# Side-chain changes in a minibinder for a carboxymuconolactone decarboxylase-like protein

The target is a bacterial carboxymuconolactone decarboxylase-like domain-containing protein.

Target sequence: MKLQAAVVALLALMAMPSARTEESVAMTGSKPALTSADVRKVAPVLEAYTQNRLLGDVWKRPGLAPRDRSIVTLAALIARNQPIEMPYHFNLALDNGVKPREISEIITHLAFYAGWANAMSAVAVARDVFAARNIGAGELPAVSVTPLPLDEAAEAQRAAFVQEQFGASFPGVVQYTTDVLFRDLWLRPDLAPRDRSLVTVSALIANGQMAQLTPHLNRAMDNGLTQTEASEAITQLAFYVGWPNVFSAMPVAKDVFAKRPR

Starting binder: SAAFAGLSERERIKLFFRQMDEISREGGFEDEYNRFVRALFGDDDDEFRDAERALRRILRDIAGNTREIAALLNVAFARLRRFRRERRRR

Predicted complex (target, then binder):
Amino acid sequence: MKLQAAVVALLALMAMPSARTEESVAMTGSKPALTSADVRKVAPVLEAYTQNRLLGDVWKRPGLAPRDRSIVTLAALIARNQPIEMPYHFNLALDNGVKPREISEIITHLAFYAGWANAMSAVAVARDVFAARNIGAGELPAVSVTPLPLDEAAEAQRAAFVQEQFGASFPGVVQYTTDVLFRDLWLRPDLAPRDRSLVTVSALIANGQMAQLTPHLNRAMDNGLTQTEASEAITQLAFYVGWPNVFSAMPVAKDVFAKRPR
Amino acid sequence: SAAFAGLSERERIKLFFRQMDEISREGGFEDEYNRFVRALFGDDDDEFRDAERALRRILRDIAGNTREIAALLNVAFARLRRFRRERRRR
Repeated sequence: MKLQAAVVALLALMAMPSARTEESVAMTGSKPALTSADVRKVAPVLEAYTQNRLLGDVWKRPGLAPRDRSIVTLAALIARNQPIEMPYHFNLALDNGVKPREISEIITHLAFYAGWANAMSAVAVARDVFAARNIGAGELPAVSVTPLPLDEAAEAQRAAFVQEQFGASFPGVVQYTTDVLFRDLWLRPDLAPRDRSLVTVSALIANGQMAQLTPHLNRAMDNGLTQTEASEAITQLAFYVGWPNVFSAMPVAKDVFAKRPR
Repeated sequence: SAAFAGLSERERIKLFFRQMDEISREGGFEDEYNRFVRALFGDDDDEFRDAERALRRILRDIAGNTREIAALLNVAFARLRRFRRERRRR
């Protein structure tokens, strides 16, 4: 018996409902997840590319850890409001070592960078994934936290620039940019600054927001994201946000790389 | 399948252990499986989570990265987590 077949048979055994619950699951209107067979029926070449190029090749590339590839992928799915793909990728992220508290912070962060409704769609999916994994409140971030240290000089420069450019016309946005984003959200400890920046960069690329990419990629690299990791994150994104968005991002990223110290 | 419709939760867990003993030997991951079993019966939640993650990765690599396999893994390990929770309440 092939090892693969034995593992599949055992997983199937473990996954079968009991006689008393099998009919209950079917009768409660639980919708079957999209299967590889479904994809083959409609787009057999897409299934082949998914298995052989995306999962079998890109996810195995060196230069960015599987954990970080999951962070990039989740950010893209949330930013583009793609809930059909989220259960698979939330579960894979947990398996790749992304912590529940980090997933919670990613969703919260993207409410600001990709929209409140997109974050709420992600909450609905994560709720069910966390429940199935018995992930409870103790594994989630506290509302009130001890903030990370702030570089007051850098923040003062950022705030002064935005106040001068936009304060007269957009005092509300300027106020919350300082008070909520850079003095609260970005200082929350349960998602490290490097990882929070990786989420931000991924979401910006996913939504084609090139004007904001330069400062956020510089921030990501200041926070410890390497050029190799950024390049691999963009490779990952090509398969989740589409080739044209990545090709729009590449000239911007190339310029950032060229202007930074070696 | 109909063949497995009559298994109790306890019988299913016992079959998992019996078949995983053989599968882990054949696949060369006995250490990871034994770590998971120790954590399953232990009280260290962080170690259990790490052990589960390691074993799930191995089984996914063997069984395949299809959506069907992912769903099977998720339900199978949810059953094991429930077993652990119920044992600890005793």

All structures and binding outcomes here are computer predictions, not measurements.

## L to D at position 72

In the binder's fourth helix, L72 rests against target L11 and A12. What happens when it becomes an acid?

Prediction: The candidate is a better predicted binder and becomes the baseline. D72 touches target L11 and A15, while binder R12 and N74 gain hydrogen bonds to the target backbone. Nonpolar neighbors offer an acid little, so the local contacts do not explain the gain.

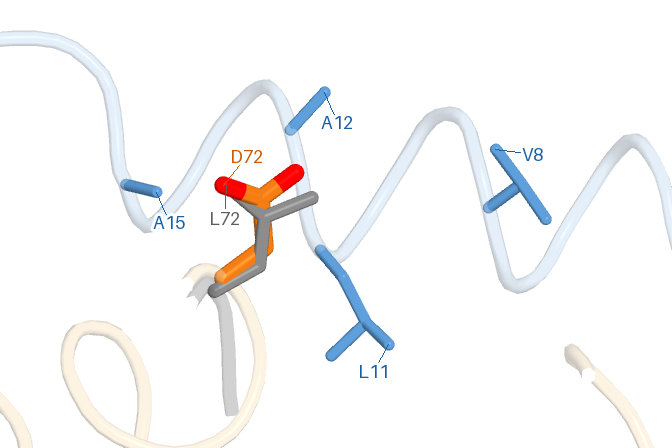
L to D at position 72, with the old side chain gray, the new one orange, and target V8, L11, A12 and A15 blue. These views use one predicted model apiece and draw its polar contacts as dashes; only those that persist from model to model count as bonds in the text.

## L to P at position 80

Farther along that helix, binder L80 lies against target M14. How does proline fare here?

Prediction: Computed binding goes down sharply, and the baseline stays. The candidate cannot be placed reliably on the target. Proline lacks the backbone NH that helices use for hydrogen bonding, so it probably distorts this helix.

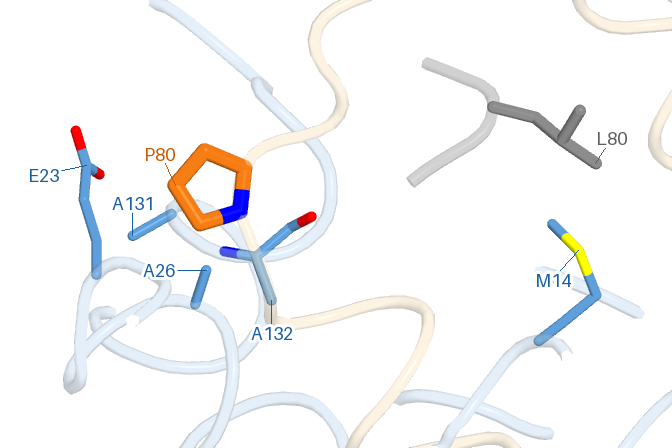
L to P at position 80, overlaid on the earlier pose near target M14, E23 and A26.

## R to Y at position 67

Near the start of the fourth helix, binder R67 touches target T35 and Y88, forms a salt bridge with E85, and hydrogen-bonds through its backbone to S36. What does an aromatic ring do here?

Prediction: Predicted affinity is higher, and the change is carried forward. Y67 keeps those partners, replacing the salt bridge with a hydrogen bond, and adds packing against target L34 and E85. Tyrosine probably suits this mixed surface by combining a broad ring with a polar tip.

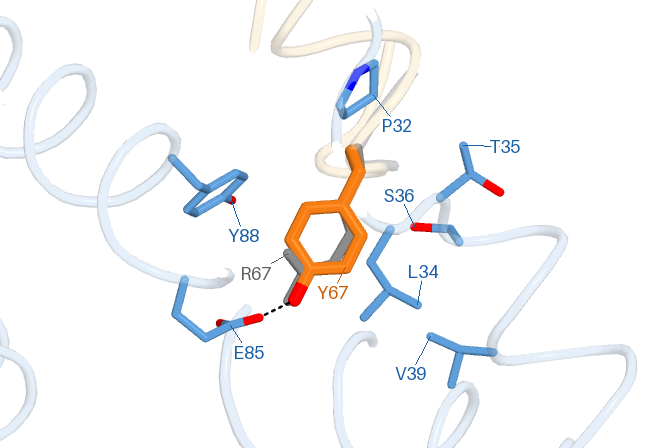
R to Y at position 67, with target L34, T35, S36, E85 and Y88.

## A to R at position 5

Binder A5 sits in an early loop and has no lasting contact with the target. Does a long, charged side chain matter here?

Prediction: Computed binding is about the same, so the baseline keeps alanine. R5 only grazes target A19, probably too peripheral a contact to count.

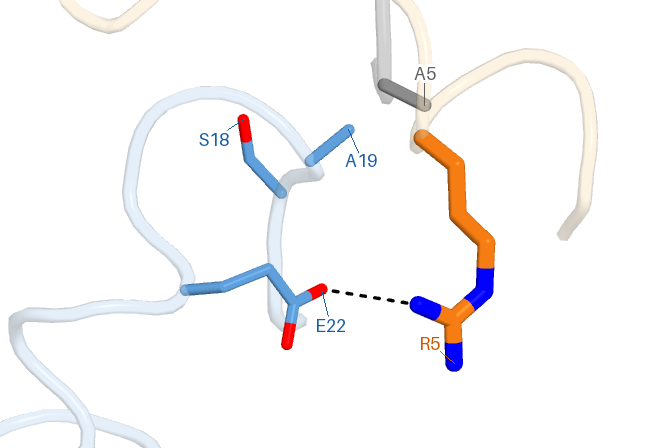
A to R at position 5, near target S18, A19 and E22.

## Y to A at position 67

Binder Y67 lies against target L34, T35, E85 and Y88, with hydrogen bonds to E85 and S36. What follows from trimming it to a methyl group?

Prediction: This candidate is expected to be a much weaker binder and is set aside. A67 loses those contacts and merely brushes target N134 in an altered pose, suggesting that a large side chain here helps position the binder.

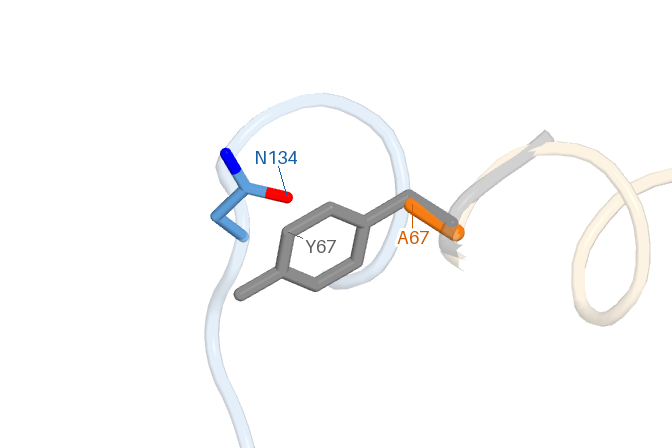
Y to A at position 67 beside target N134, with the old binder overlaid on the new pose.

## E to R at position 52

In the binder's third helix, E52 makes only glancing contact with target R133. What does reversing its charge do?

Prediction: The predicted effect is strongly negative, and E52 stays. R52 hydrogen-bonds to the backbone of target R133, but binder R53 loses its packing on target D95. Another positive charge near target R133, already close to binder R56, may cost more than the bond provides.

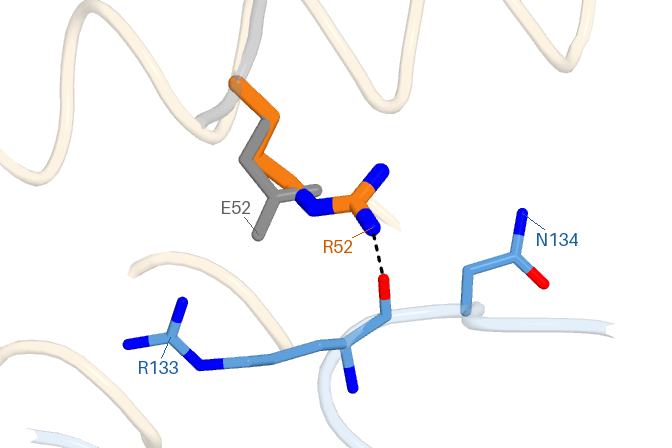
E to R at position 52 beside target R133 and N134, with the old binder overlaid on the new pose.

## Y to M at position 67

Binder Y67 spans target L34, T35 and Y88 and hydrogen-bonds to E85. How does a flexible, nonpolar side chain compare?

Prediction: Predicted affinity is far lower, so tyrosine remains. M67 retains only the contact with target L34. Arginine and tyrosine both reach Y88 and make a polar interaction with E85, whereas alanine and methionine do neither, so this site seems to need more than hydrophobic bulk.

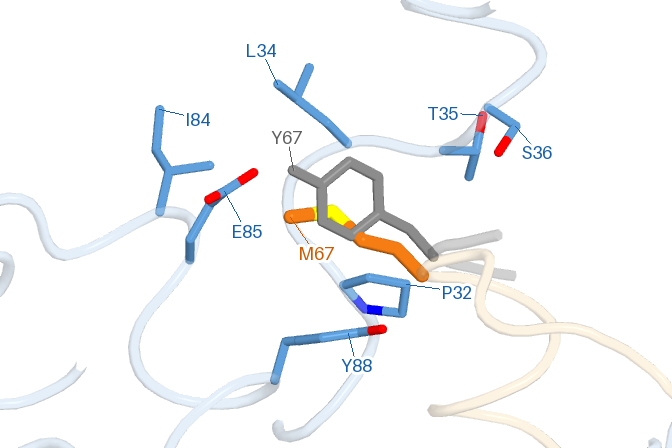
Y to M at position 67, with target L34, T35, E85 and Y88.

## N to L at position 65

Binder N65, in the loop between the third and fourth helices, lightly touches target Q51, L55 and Y88. What is the effect of a similarly sized nonpolar residue?

Prediction: The result is a poorer predicted binder, and the baseline holds. L65 makes a backbone hydrogen bond to target Y88 but no steady side-chain packing, while binder Y67 slips off target L34 and T35. Leucine may disturb the loop without filling enough space to compensate.

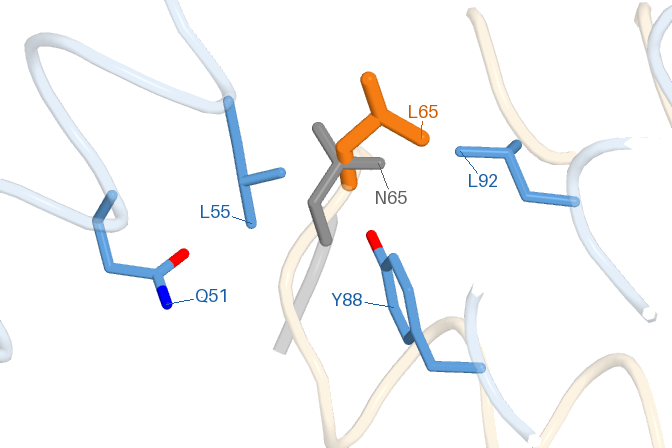
N to L at position 65, with target Q51, L55, Y88 and L92.

## R to K at position 53

From the third helix, binder R53 presses against target D95 and G97. What happens with the same charge on a different side chain?

Prediction: Computed binding goes down steeply, and arginine stays. K53 only skims target L94, D95 and G97, and binder R56 loses its packing on D95. Arginine's flat guanidinium group probably covers this surface better than lysine's small amine.

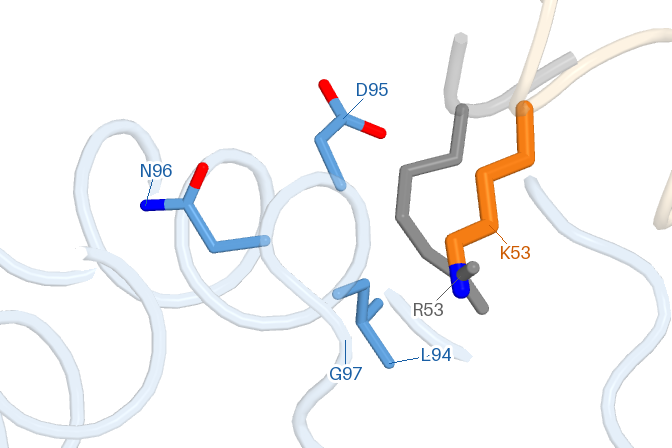
R to K at position 53, with target L94, D95 and G97.

## A to L at position 78

Binder A78, in the fourth helix, touches target A132. How does a larger nonpolar side chain fare?

Prediction: The predicted effect is negative, so the change is dropped. L78 reaches target A26 as well as A132, but binder T66 and Y67 lose contact with target S36 and L34, respectively. The added bulk may nudge the helix out of place.

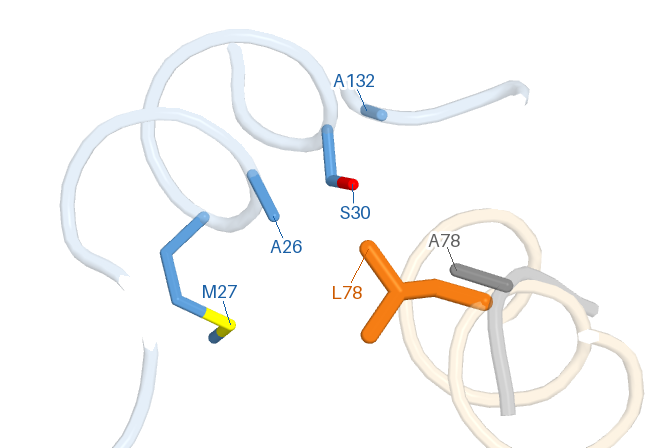
A to L at position 78, with target A26, M27, S30 and A132.

## R to K at position 60

Binder R60, in the third helix, rests on target L92 and forms a salt bridge with D95. What does lysine do in its place?

Prediction: The candidate is a far poorer predicted binder and is not kept. K60 loses the salt bridge and hardly reaches target L92. Arginine's length and forked tip likely let it serve both partners at once.

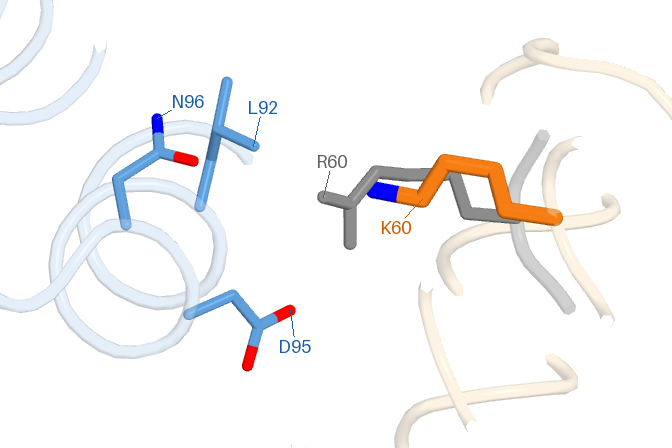
R to K at position 60, with target L92, D95 and N96.

## N to W at position 65

The binder's loop residue N65 has only faint contacts with target Q51, L55 and Y88. What happens with the largest aromatic side chain?

Prediction: This candidate is expected to be a stronger binder, and it becomes the baseline. W65 nestles against target L55, W59 and L92, and its backbone hydrogen-bonds to Y88. Leucine makes that bond too, so the gain probably comes from the broad ring covering a hydrophobic patch that leucine cannot span.

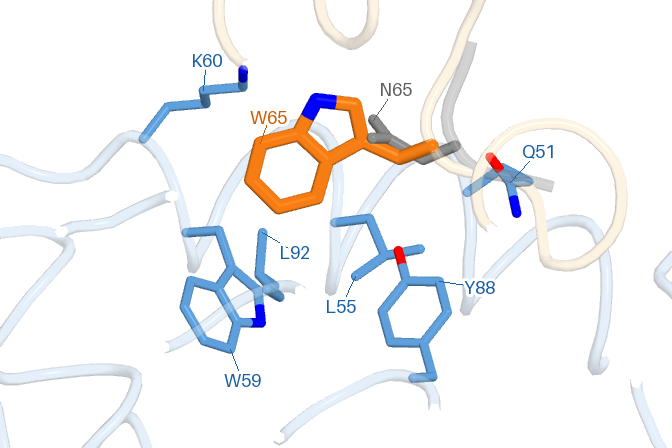
N to W at position 65, with target L55, W59, Y88 and L92.

## A to Y at position 63

Late in the third helix, binder A63 touches target V7 and hydrogen-bonds through its backbone to Q4. What is the effect of a ring here?

Prediction: Predicted affinity is much lower, and alanine remains. Y63 keeps both interactions and adds target L11, so the contacts alone do not account for the drop. The ring may crowd a space sized for alanine.

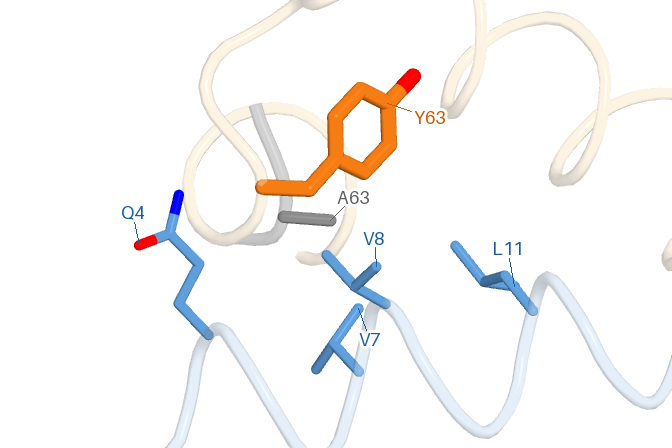
A to Y at position 63, with target Q4, V7, V8 and L11.

## R to Q at position 82

Binder R82, late in the fourth helix, just brushes target E23. Does removing its charge matter?

Prediction: The predicted effect is about neutral, and the baseline is unchanged. Q82 makes no persistent target contact, which suggests that the fleeting charge pairing contributes little.

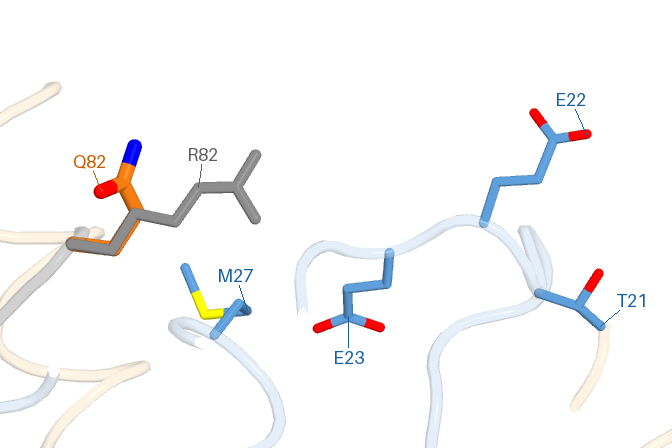
R to Q at position 82, near target E22, E23 and M27.

## R to Y at position 56

In the third helix, binder R56 lies against target D95 and forms a salt bridge with it, close to the like-charged target R133. How does tyrosine compare?

Prediction: Computed binding goes down a long way, so R56 stays. Y56 touches and hydrogen-bonds to target D95, but the salt bridge is gone, and binder R60 loses its hold on target L92 and D95. A neutral ring apparently cannot sustain this charged cluster.

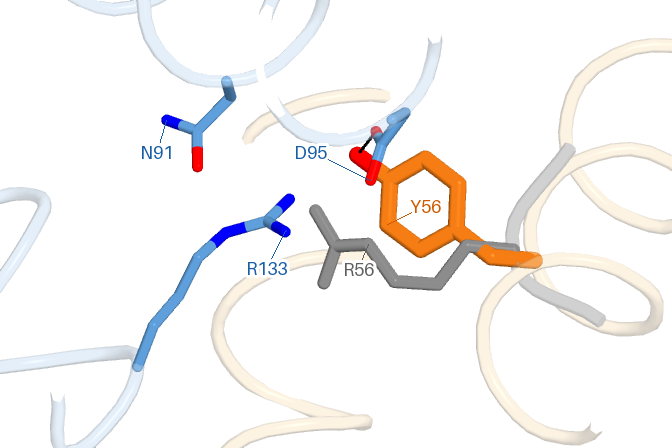
R to Y at position 56, with target N91, D95 and R133.

## V to A at position 75

Binder V75, midway along the fourth helix, contacts target A15 and M27. What does shortening it do?

Prediction: Predicted affinity is essentially unchanged, and the baseline keeps valine. A75 still touches target A15 but loses M27, a contact that seems dispensable here.

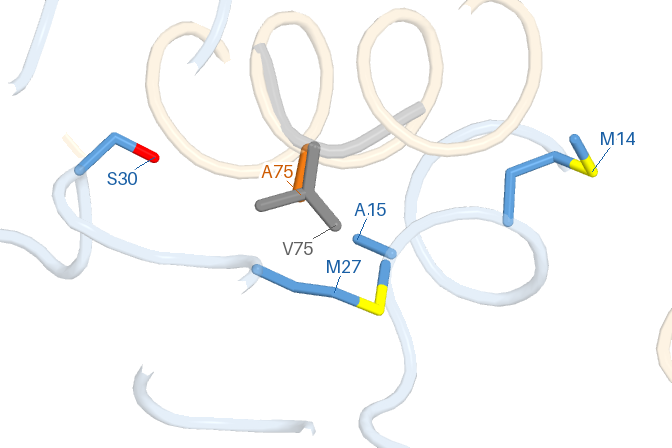
V to A at position 75, with target M14, A15, M27 and S30.

## The resulting design

The best design carries L to D at position 72, R to Y at position 67 and N to W at position 65. It is a far better predicted binder than the starting sequence, and its interface is modelled with confidence.

Final binder: SAAFAGLSERERIKLFFRQMDEISREGGFEDEYNRFVRALFGDDDDEFRDAERALRRILRDIAGWTYEIAADLNVAFARLRRFRRERRRR

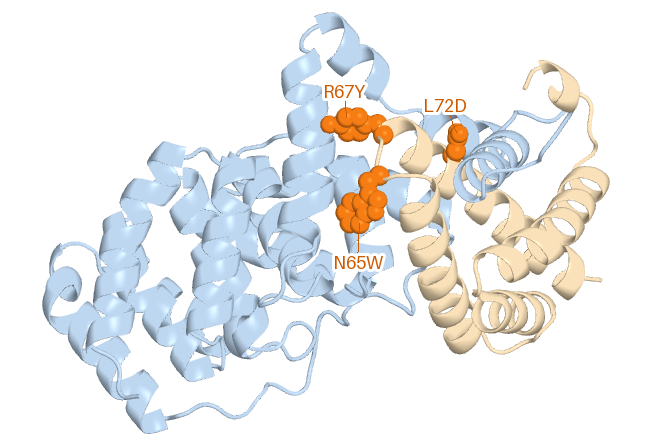
The final complex, with the target pale blue, the binder pale orange and the changed side chains as orange spheres.

## What this target wants from a binder

The predictions favor aromatics at binder positions 65 and 67: tryptophan to cover target L55, W59 and L92, and tyrosine to lie against L34, T35 and Y88 while hydrogen-bonding to E85. Around target D95, they favor binder arginines at 53, 56 and 60. Binder F16, M20, I23, L59 and L73 supply nonpolar packing along the target's first helix, though these positions are untested. Aspartate is preferred to leucine at binder position 72, for unclear reasons.

On the binder, the predictions argue against lysine at 53 or 60, tyrosine at 56, arginine at 52, leucine at 65, alanine or methionine at 67, and proline at 80. Positions 63 and 78 do better with alanine than with the bulkier residues tried, while 5, 75 and 82 tolerate their changes with little predicted effect.